# Nanobody changes against a Methanomicrobiaceae plasmid stabilization system protein

Target, plasmid stabilization system protein from Methanomicrobiaceae: MAFRLSYSSSARHALKKIPREISLRLVSELKSLAEEKDPAFFLKNLHGFDNPPLYSLRIGRYRAVMSVLDDVMIIHVIEIGHRSSVYRRF

Starting nanobody, numbered sequentially: QVQLVESGGGLVQAEGSLRLSCLVSGDFGIIISMGWYRQAPGKQREFVARIIRGGGIEYADSVRGRFTISKDNSKKTLYLQMGSLQPEDTAVYYCRLESDGDYWGQGTQVTVSS

The two are predicted to dock like this:
């Protein structure tokens, strides 16, 4: 069963603002991951979040931060590099 | 500076079991594959098991049915559960990550005695 892919309003906004080639790569990679049996296998755990864990995917200088729950991948934030608004939200 | 740190090796009797762990840390891109390789004295390093994006789980024929590869997503750890161990499984076991680069751990020794 494929995972459903869900983007937060913040993530949708970011996809419109970041370089087009990065946005296309991110969406393509996320769709491919959603087809995996266990997408979290292929993702880096985000430091400081273990219960429940958050995951990240890096493309160029950007990263997408997400949850993988049951049958849905929720993309919470897309942002530059090591700086993450996720620590302010969670 | 990606780091892979293996643990869980040791001395075990034939037919015994061990679970190897590989803690992965650092700044790496999307994972293409993660897996285990081994090298016995005087032999070339050989494939044992891996998880491949788009390709599922693969095992070397010599370990299929006895070894199980898995990952604990919450603990950032790759495992190799080794059952029905035989003296021929004696080797240094290495964790490997293929991502934006090709990364290896330093290895952990597994010794299976008769």
């Amino acid at each position: 069963m494929a995972f459903r892919l869900s983007y937060s309003s913040s993530a949708r906004h970011a996809l419109k603002k970041i370089p087009r080639e990065i946005s296309l790569r991110l969406v393509s990679e996320l769709k491919s991951l959603a087809e995996e049996k266990d997408p979290a296998f292929f993702l880096k755990n985000l430091h400081g979040f273990d219960n429940p864990p958050l995951y990240s995917l890096r493309i160029g200088r950007y990263r997408a931060v997400m949850s993988v729950l049951d049958d849905v991948m929720i993309i919470h934030v897309i942002e530059i590099g090591h700086r993450s608004s996720v620590y302010r939200r969670f | 500076q990606v780091q892979l740190v293996e643990s869980g090796g040791g001395l075990v009797q034939a037919e015994g079991s061990l679970r190897l762990s590989c803690l992965v840390s650092g700044d790496f891109g999307i994972i293409i594959s993660m897996g285990w390789y081994r090298q016995a004295p005087g032999k070339q390093r050989e494939f044992v098991a891996r998880i491949i994006r788009g390709g599922g789980i693969e095992y070397a024929d010599s370990v299929r049915g006895r070894f199980t590869i898995s990952k604990d997503n919450s603990k950032k750890t790759l495992y190799l559960q080794m059952g029905s161990l035989q003296p021929e499984d004696t080797a240094v076991y290495y964790c490997r990550l293929e991502s934006d680069g090709d990364y290896w751990g330093q290895g952990t020794q597994v010794t299976v005695s008769s």

Every structure and outcome here is computed, and none is measured.

## 1. I31F and R53I

Binder I31, in CDR1, rests against target F42 and pairs backbones with it. R53, in CDR2, forms a salt bridge with target E29, hydrogen-bonds to S32 and lies against L33 and F42. Against the starting design, our first reference, the pair is predicted to be strongly unfavorable. The mutant has no reliable pose. Isoleucine cannot supply arginine's polar bonds, but either change could be responsible.

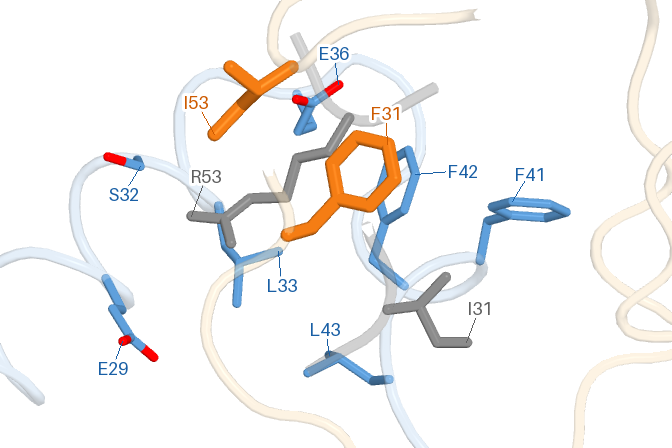
R53I and I31F near target E29, S32 and F42, with old side chains gray, new ones orange and target residues blue. Throughout, dashed lines are the polar contacts of just the one model drawn; the text follows the consensus of the predictions, so the two can differ.

## 2. F28Y and G29A

In CDR1, F28 lies against target K44, while G29 only grazes target R58. The model estimates that these changes boost binding, and the mutant becomes the reference. Y28 keeps the K44 contact, and A29 now rests against R58 and hydrogen-bonds to it backbone to backbone, although binder G26 loses its bond to K44. Alanine, less flexible than glycine, may steady the loop against this target strand.

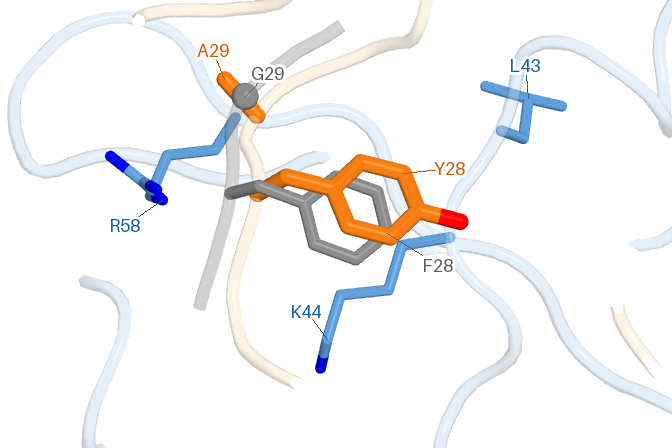
F28Y and G29A beside target L43, K44 and R58.

## 3. I32N and I52V

Binder I32 in CDR1 and I52 in CDR2 each just brush target F42. The mutant is predicted to be affinity-enhancing and becomes the reference. N32 makes no lasting target contact and V52 remains marginal, so the contacts do not explain the gain.

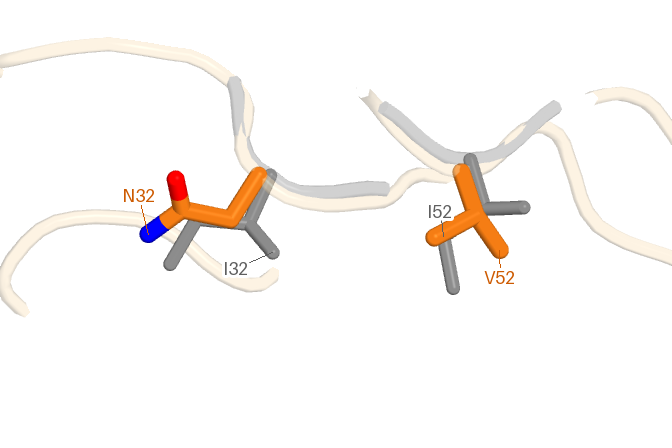
I52V and I32N, with no target residue close enough to draw.

## 4. A29G and V52I

Binder A29 holds target R58 through packing and a backbone bond, while V52 skims target F42. For this binder, reverting both is predicted to hinder binding. G29 loses the R58 contacts and I52 stays peripheral. This supports a role for alanine, though it is not tested alone.

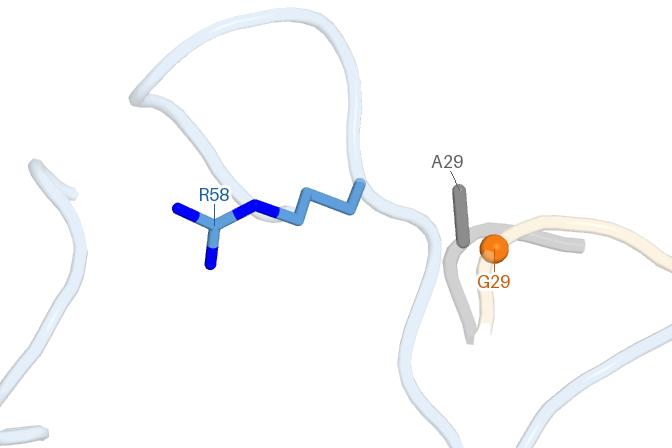
A29G beside target R58.

## 5. D27S and D100N

In the reference, CDR1's D27 only grazes target K44 and R58, while CDR3's D100 forms a salt bridge with R58. The mutant's predicted grip on the target loosens. S27 brushes only K44, N100 has no steady contact, and binder R53 loses its bond to target S32. Removing negative charge beside this basic patch is a plausible cause.

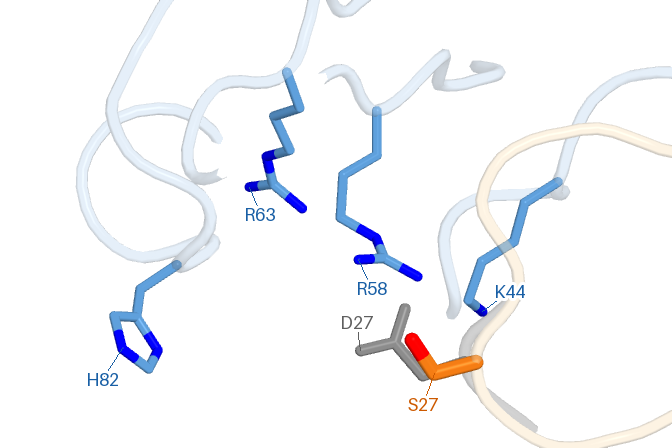
D27S near target K44, R58, R63 and H82.

## 6. Y28E and G54A

Binder Y28 lies against target K44, and the backbone of G54, in CDR2, hydrogen-bonds to target E36. The computed effect on binding is severely detrimental, and no dependable pose emerges. Glutamate could complement lysine's charge but offers no ring for its hydrocarbon stem, while alanine may strain a turn suited to glycine.

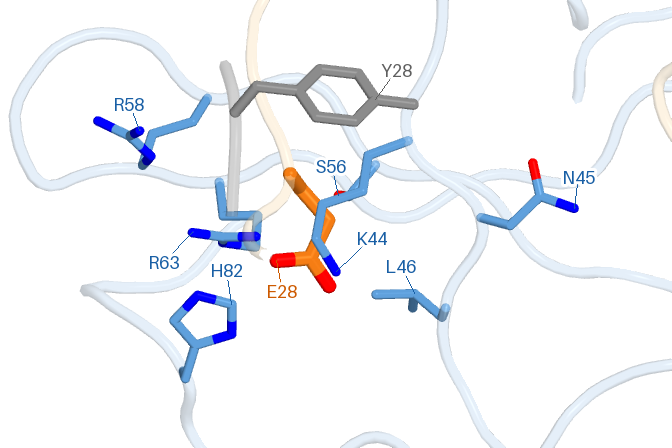
Y28E laid onto the earlier design's pose, near target K44, N45 and R58.

## 7. Y28L and V52D

Binder Y28 covers target K44, and V52 sits at the fringe of target F42. The prediction for this pair is strongly unfavorable. Without a trustworthy pose, the cause is open: leucine removes the flat ring, and aspartate may place a charge in partly nonpolar surroundings.

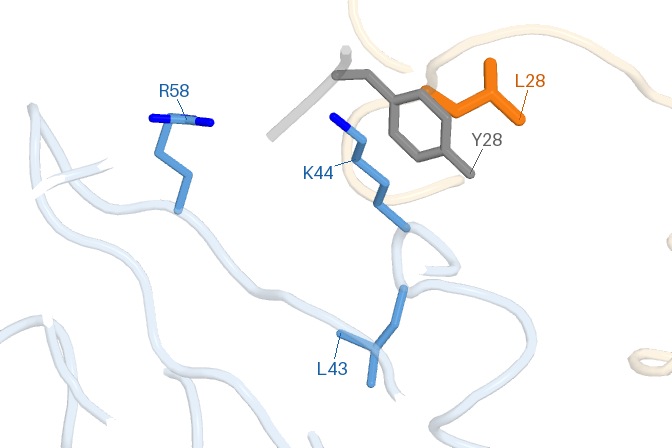
Y28L beside target L43, K44 and R58.

## 8. D27S and Y28H

Binder D27 lightly touches target K44 and R58, and Y28 leans on K44. The model estimates that these changes diminish binding. S27 stays marginal and H28 still meets K44, but binder A29 loses its hold on target R58, and framework K76 its bond to target N45. The lost charge or the smaller ring may shift CDR1.

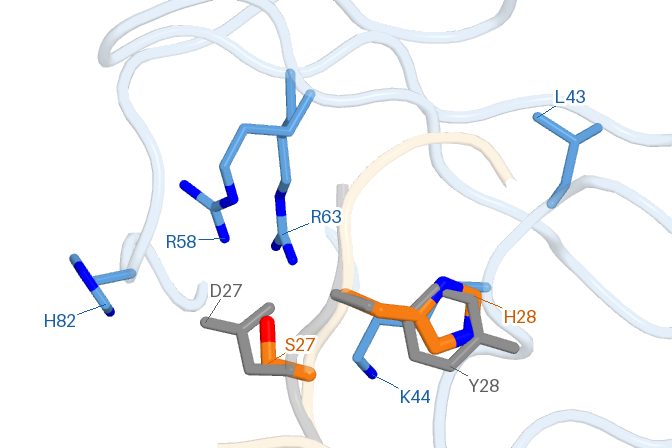
D27S and Y28H near target L43, K44 and R58.

## 9. R53E and D100F

Binder R53 bonds with target E29 and S32 and, in this reference, lies against E36 and F42. D100 pairs with target R58. The mutant is predicted to be sharply affinity-lowering, with no reliable pose. Both salt bridges become impossible, and the new glutamate would probably be repelled by target E29 and E36.

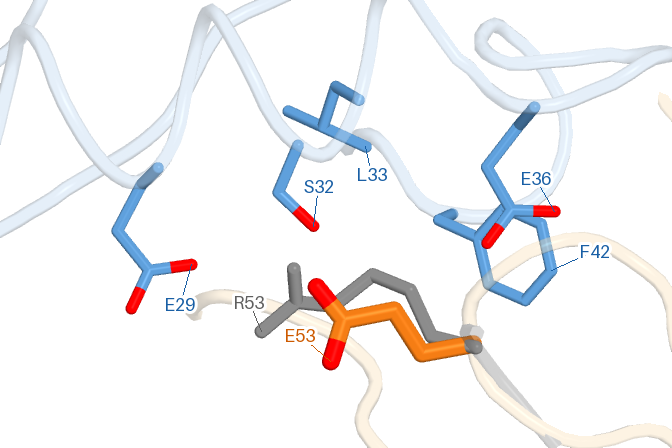
R53E laid onto the earlier design's pose, near target E29, S32 and E36.

## 10. G26I and R53K

CDR1's G26 grazes target K44, while R53 bridges to target E29 and bonds to S32. For this binder, the changes are predicted to hinder binding greatly, and the pose is unresolved. Lysine keeps the charge but lacks arginine's flat, multiply bonding tip. That may matter, or isoleucine may distort CDR1.

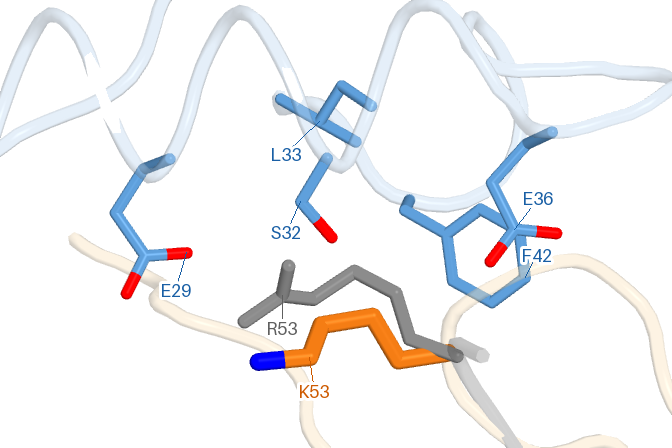
R53K laid onto the earlier design's pose, near target E29, S32 and E36.

## 11. Y28L and G54V

Binder Y28 rests on target K44, and G54 bonds through its backbone to target E36. The modelled grip loosens greatly. V54 keeps that bond, but L28 only skims K44 and R58. Binder I30 also loses target F42, and K76 its bond to target N45. Leucine seems a poor substitute for the ring, although valine may contribute.

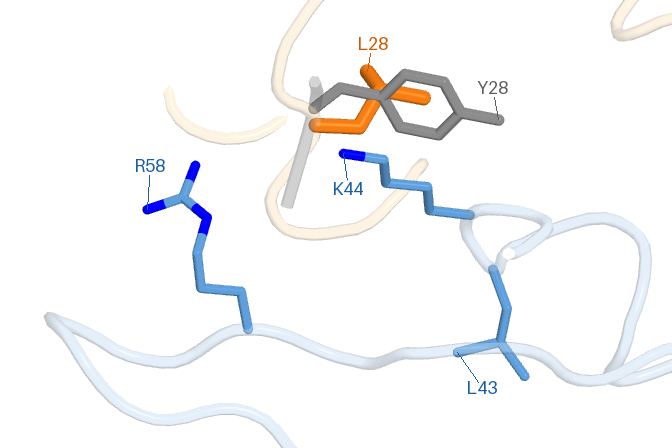
Y28L near target L43, K44 and R58.

## 12. M34L and G55R

CDR1's M34 sits against target F41, while CDR2's G55 has no stable target contact. The predicted effect on binding is favorable, and the mutant becomes the reference. L34 still meets F41, binder L78 no longer does, and R55 makes no lasting contact. Leucine may fit the ring better, or arginine may complement nearby target acids from a distance, but the contacts establish neither.

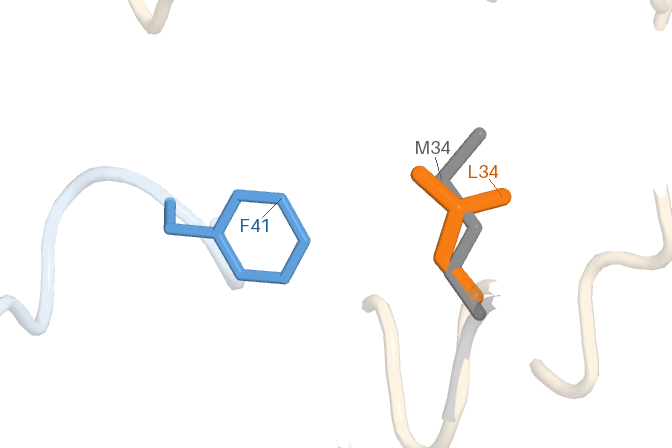
M34L beside target F41.

## 13. I30M and I31F

In CDR1, I30 nestles against target L33 and L57. I31 contacts target F41 and F42 and pairs backbones with F42. The pair is computed to be strongly unfavorable. F31 keeps those contacts and M30 adds target E29, F42 and L43, yet binder D27 and A29 lose their backbone bonds to target R58. The larger side chains may lever CDR1 away from the strand.

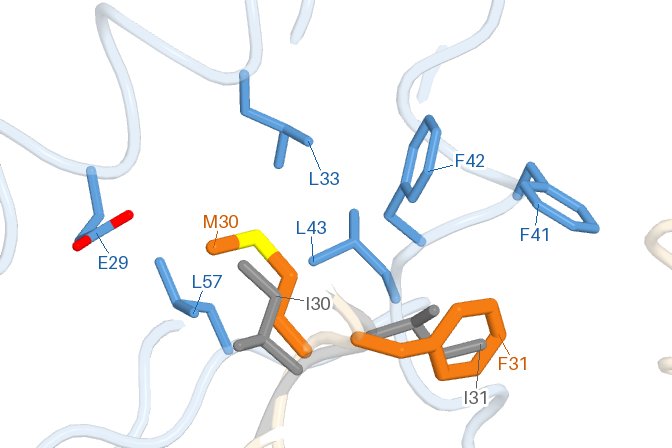
I30M and I31F among target L33, F41, F42 and L57.

## 14. I30L and R53D

Binder I30 touches target L33 and L57, and R53 bonds with target E29 and S32. The model estimates that these changes greatly diminish binding, and it finds no convincing pose. Aspartate brings negative charge to an acidic patch, a likely cause, although leucine's different branching may also matter.

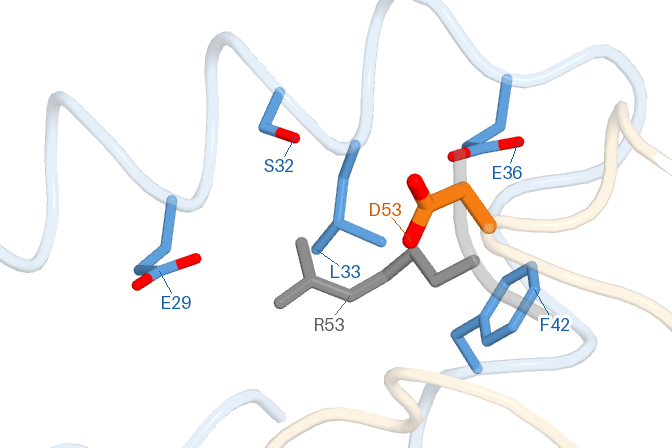
R53D near target E29, S32 and E36.

## 15. Y28F and A29S

Binder Y28 lies along target K44, and A29 has packing and a backbone bond with target R58. The mutant is predicted to be roughly affinity-preserving, and the reference stays. F28 contacts K44 and also L43, while S29 keeps alanine's interactions. The tyrosine hydroxyl appears dispensable, and serine seems small enough to fit.

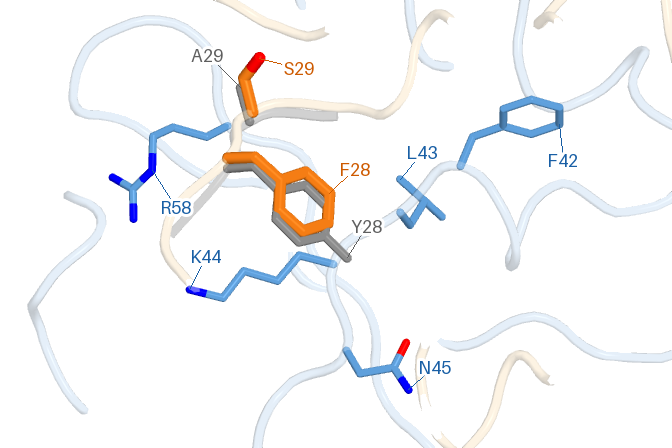
Y28F and A29S beside target L43, K44 and R58.

## 16. L34Y and R53L

Binder L34 meets target F41, while R53 bonds with target E29 and S32 and rests against E36 and F42. For this binder, the pair is predicted to hinder binding severely. L53 keeps the packing but loses the polar bonds. Y34 still touches F41, but binder I31 no longer does, and backbone bonds to target R58 and N45 disappear. Lost charge pairing and crowding by tyrosine are both plausible causes.

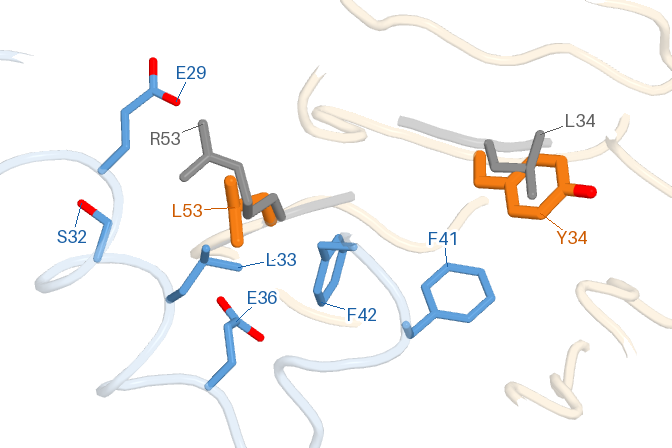
R53L and L34Y near target E29, S32, F41 and F42.

## 17. Y28L and R53V

Binder Y28 contacts target K44, and R53 links to target E29 and S32. The predicted grip loosens drastically, leaving no credible pose. The mutant gives up both the ring and the salt bridge, and their costs cannot be separated.

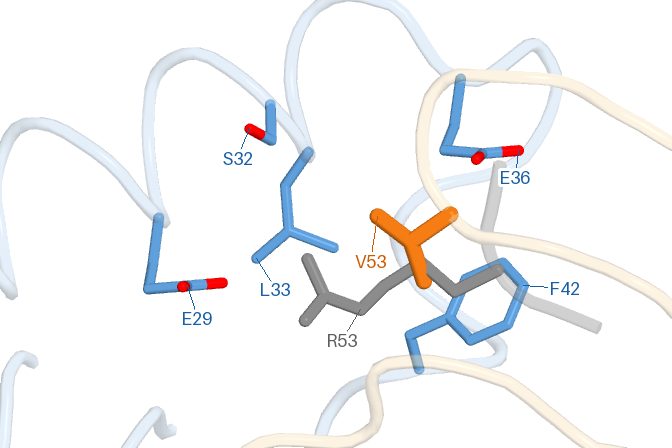
R53V near target E29, S32 and F42.

## What this target wants

The best design is mutant 12, which carries F28Y, G29A, I32N, M34L, I52V and G55R. It is predicted to bind far better than the start, with a confidently modelled interface.

Final nanobody: QVQLVESGGGLVQAEGSLRLSCLVSGDYAIINSLGWYRQAPGKQREFVARIVRGRGIEYADSVRGRFTISKDNSKKTLYLQMGSLQPEDTAVYYCRLESDGDYWGQGTQVTVSS

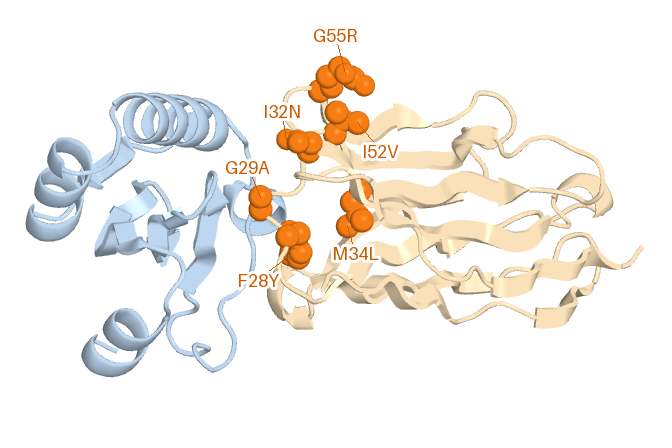
The final complex, with the target pale blue, the binder pale orange and side chains that differ from the start as orange spheres.

The predictions favor medium-sized aliphatic side chains at the hydrophobic center. Binder I31, L34 and I51 meet the target's helical F41 and F42 pair, while I30 covers target L33 and L57. Mutants with extra bulk at 30, 31 or 34 fare poorly, even when they add contacts.

At target K44 and R58, the models prefer tyrosine or phenylalanine at binder position 28 and alanine or serine at 29, preserving the backbone bond to R58. They also favor keeping D27 and D100, both of which form salt bridges with this basic patch in the final design.

At target E29, S32 and E36, they favor binder R53 followed by G54. Every mutant replacing either is predicted to be far worse, though each also carries another change. Framework K71, N73 and K76, never varied, add polar bonds along the target from D38 to N45.

The predictions argue against an acid or an aliphatic residue at binder position 53, losing the ring at 28, and crowding that could pull CDR1 off target R58.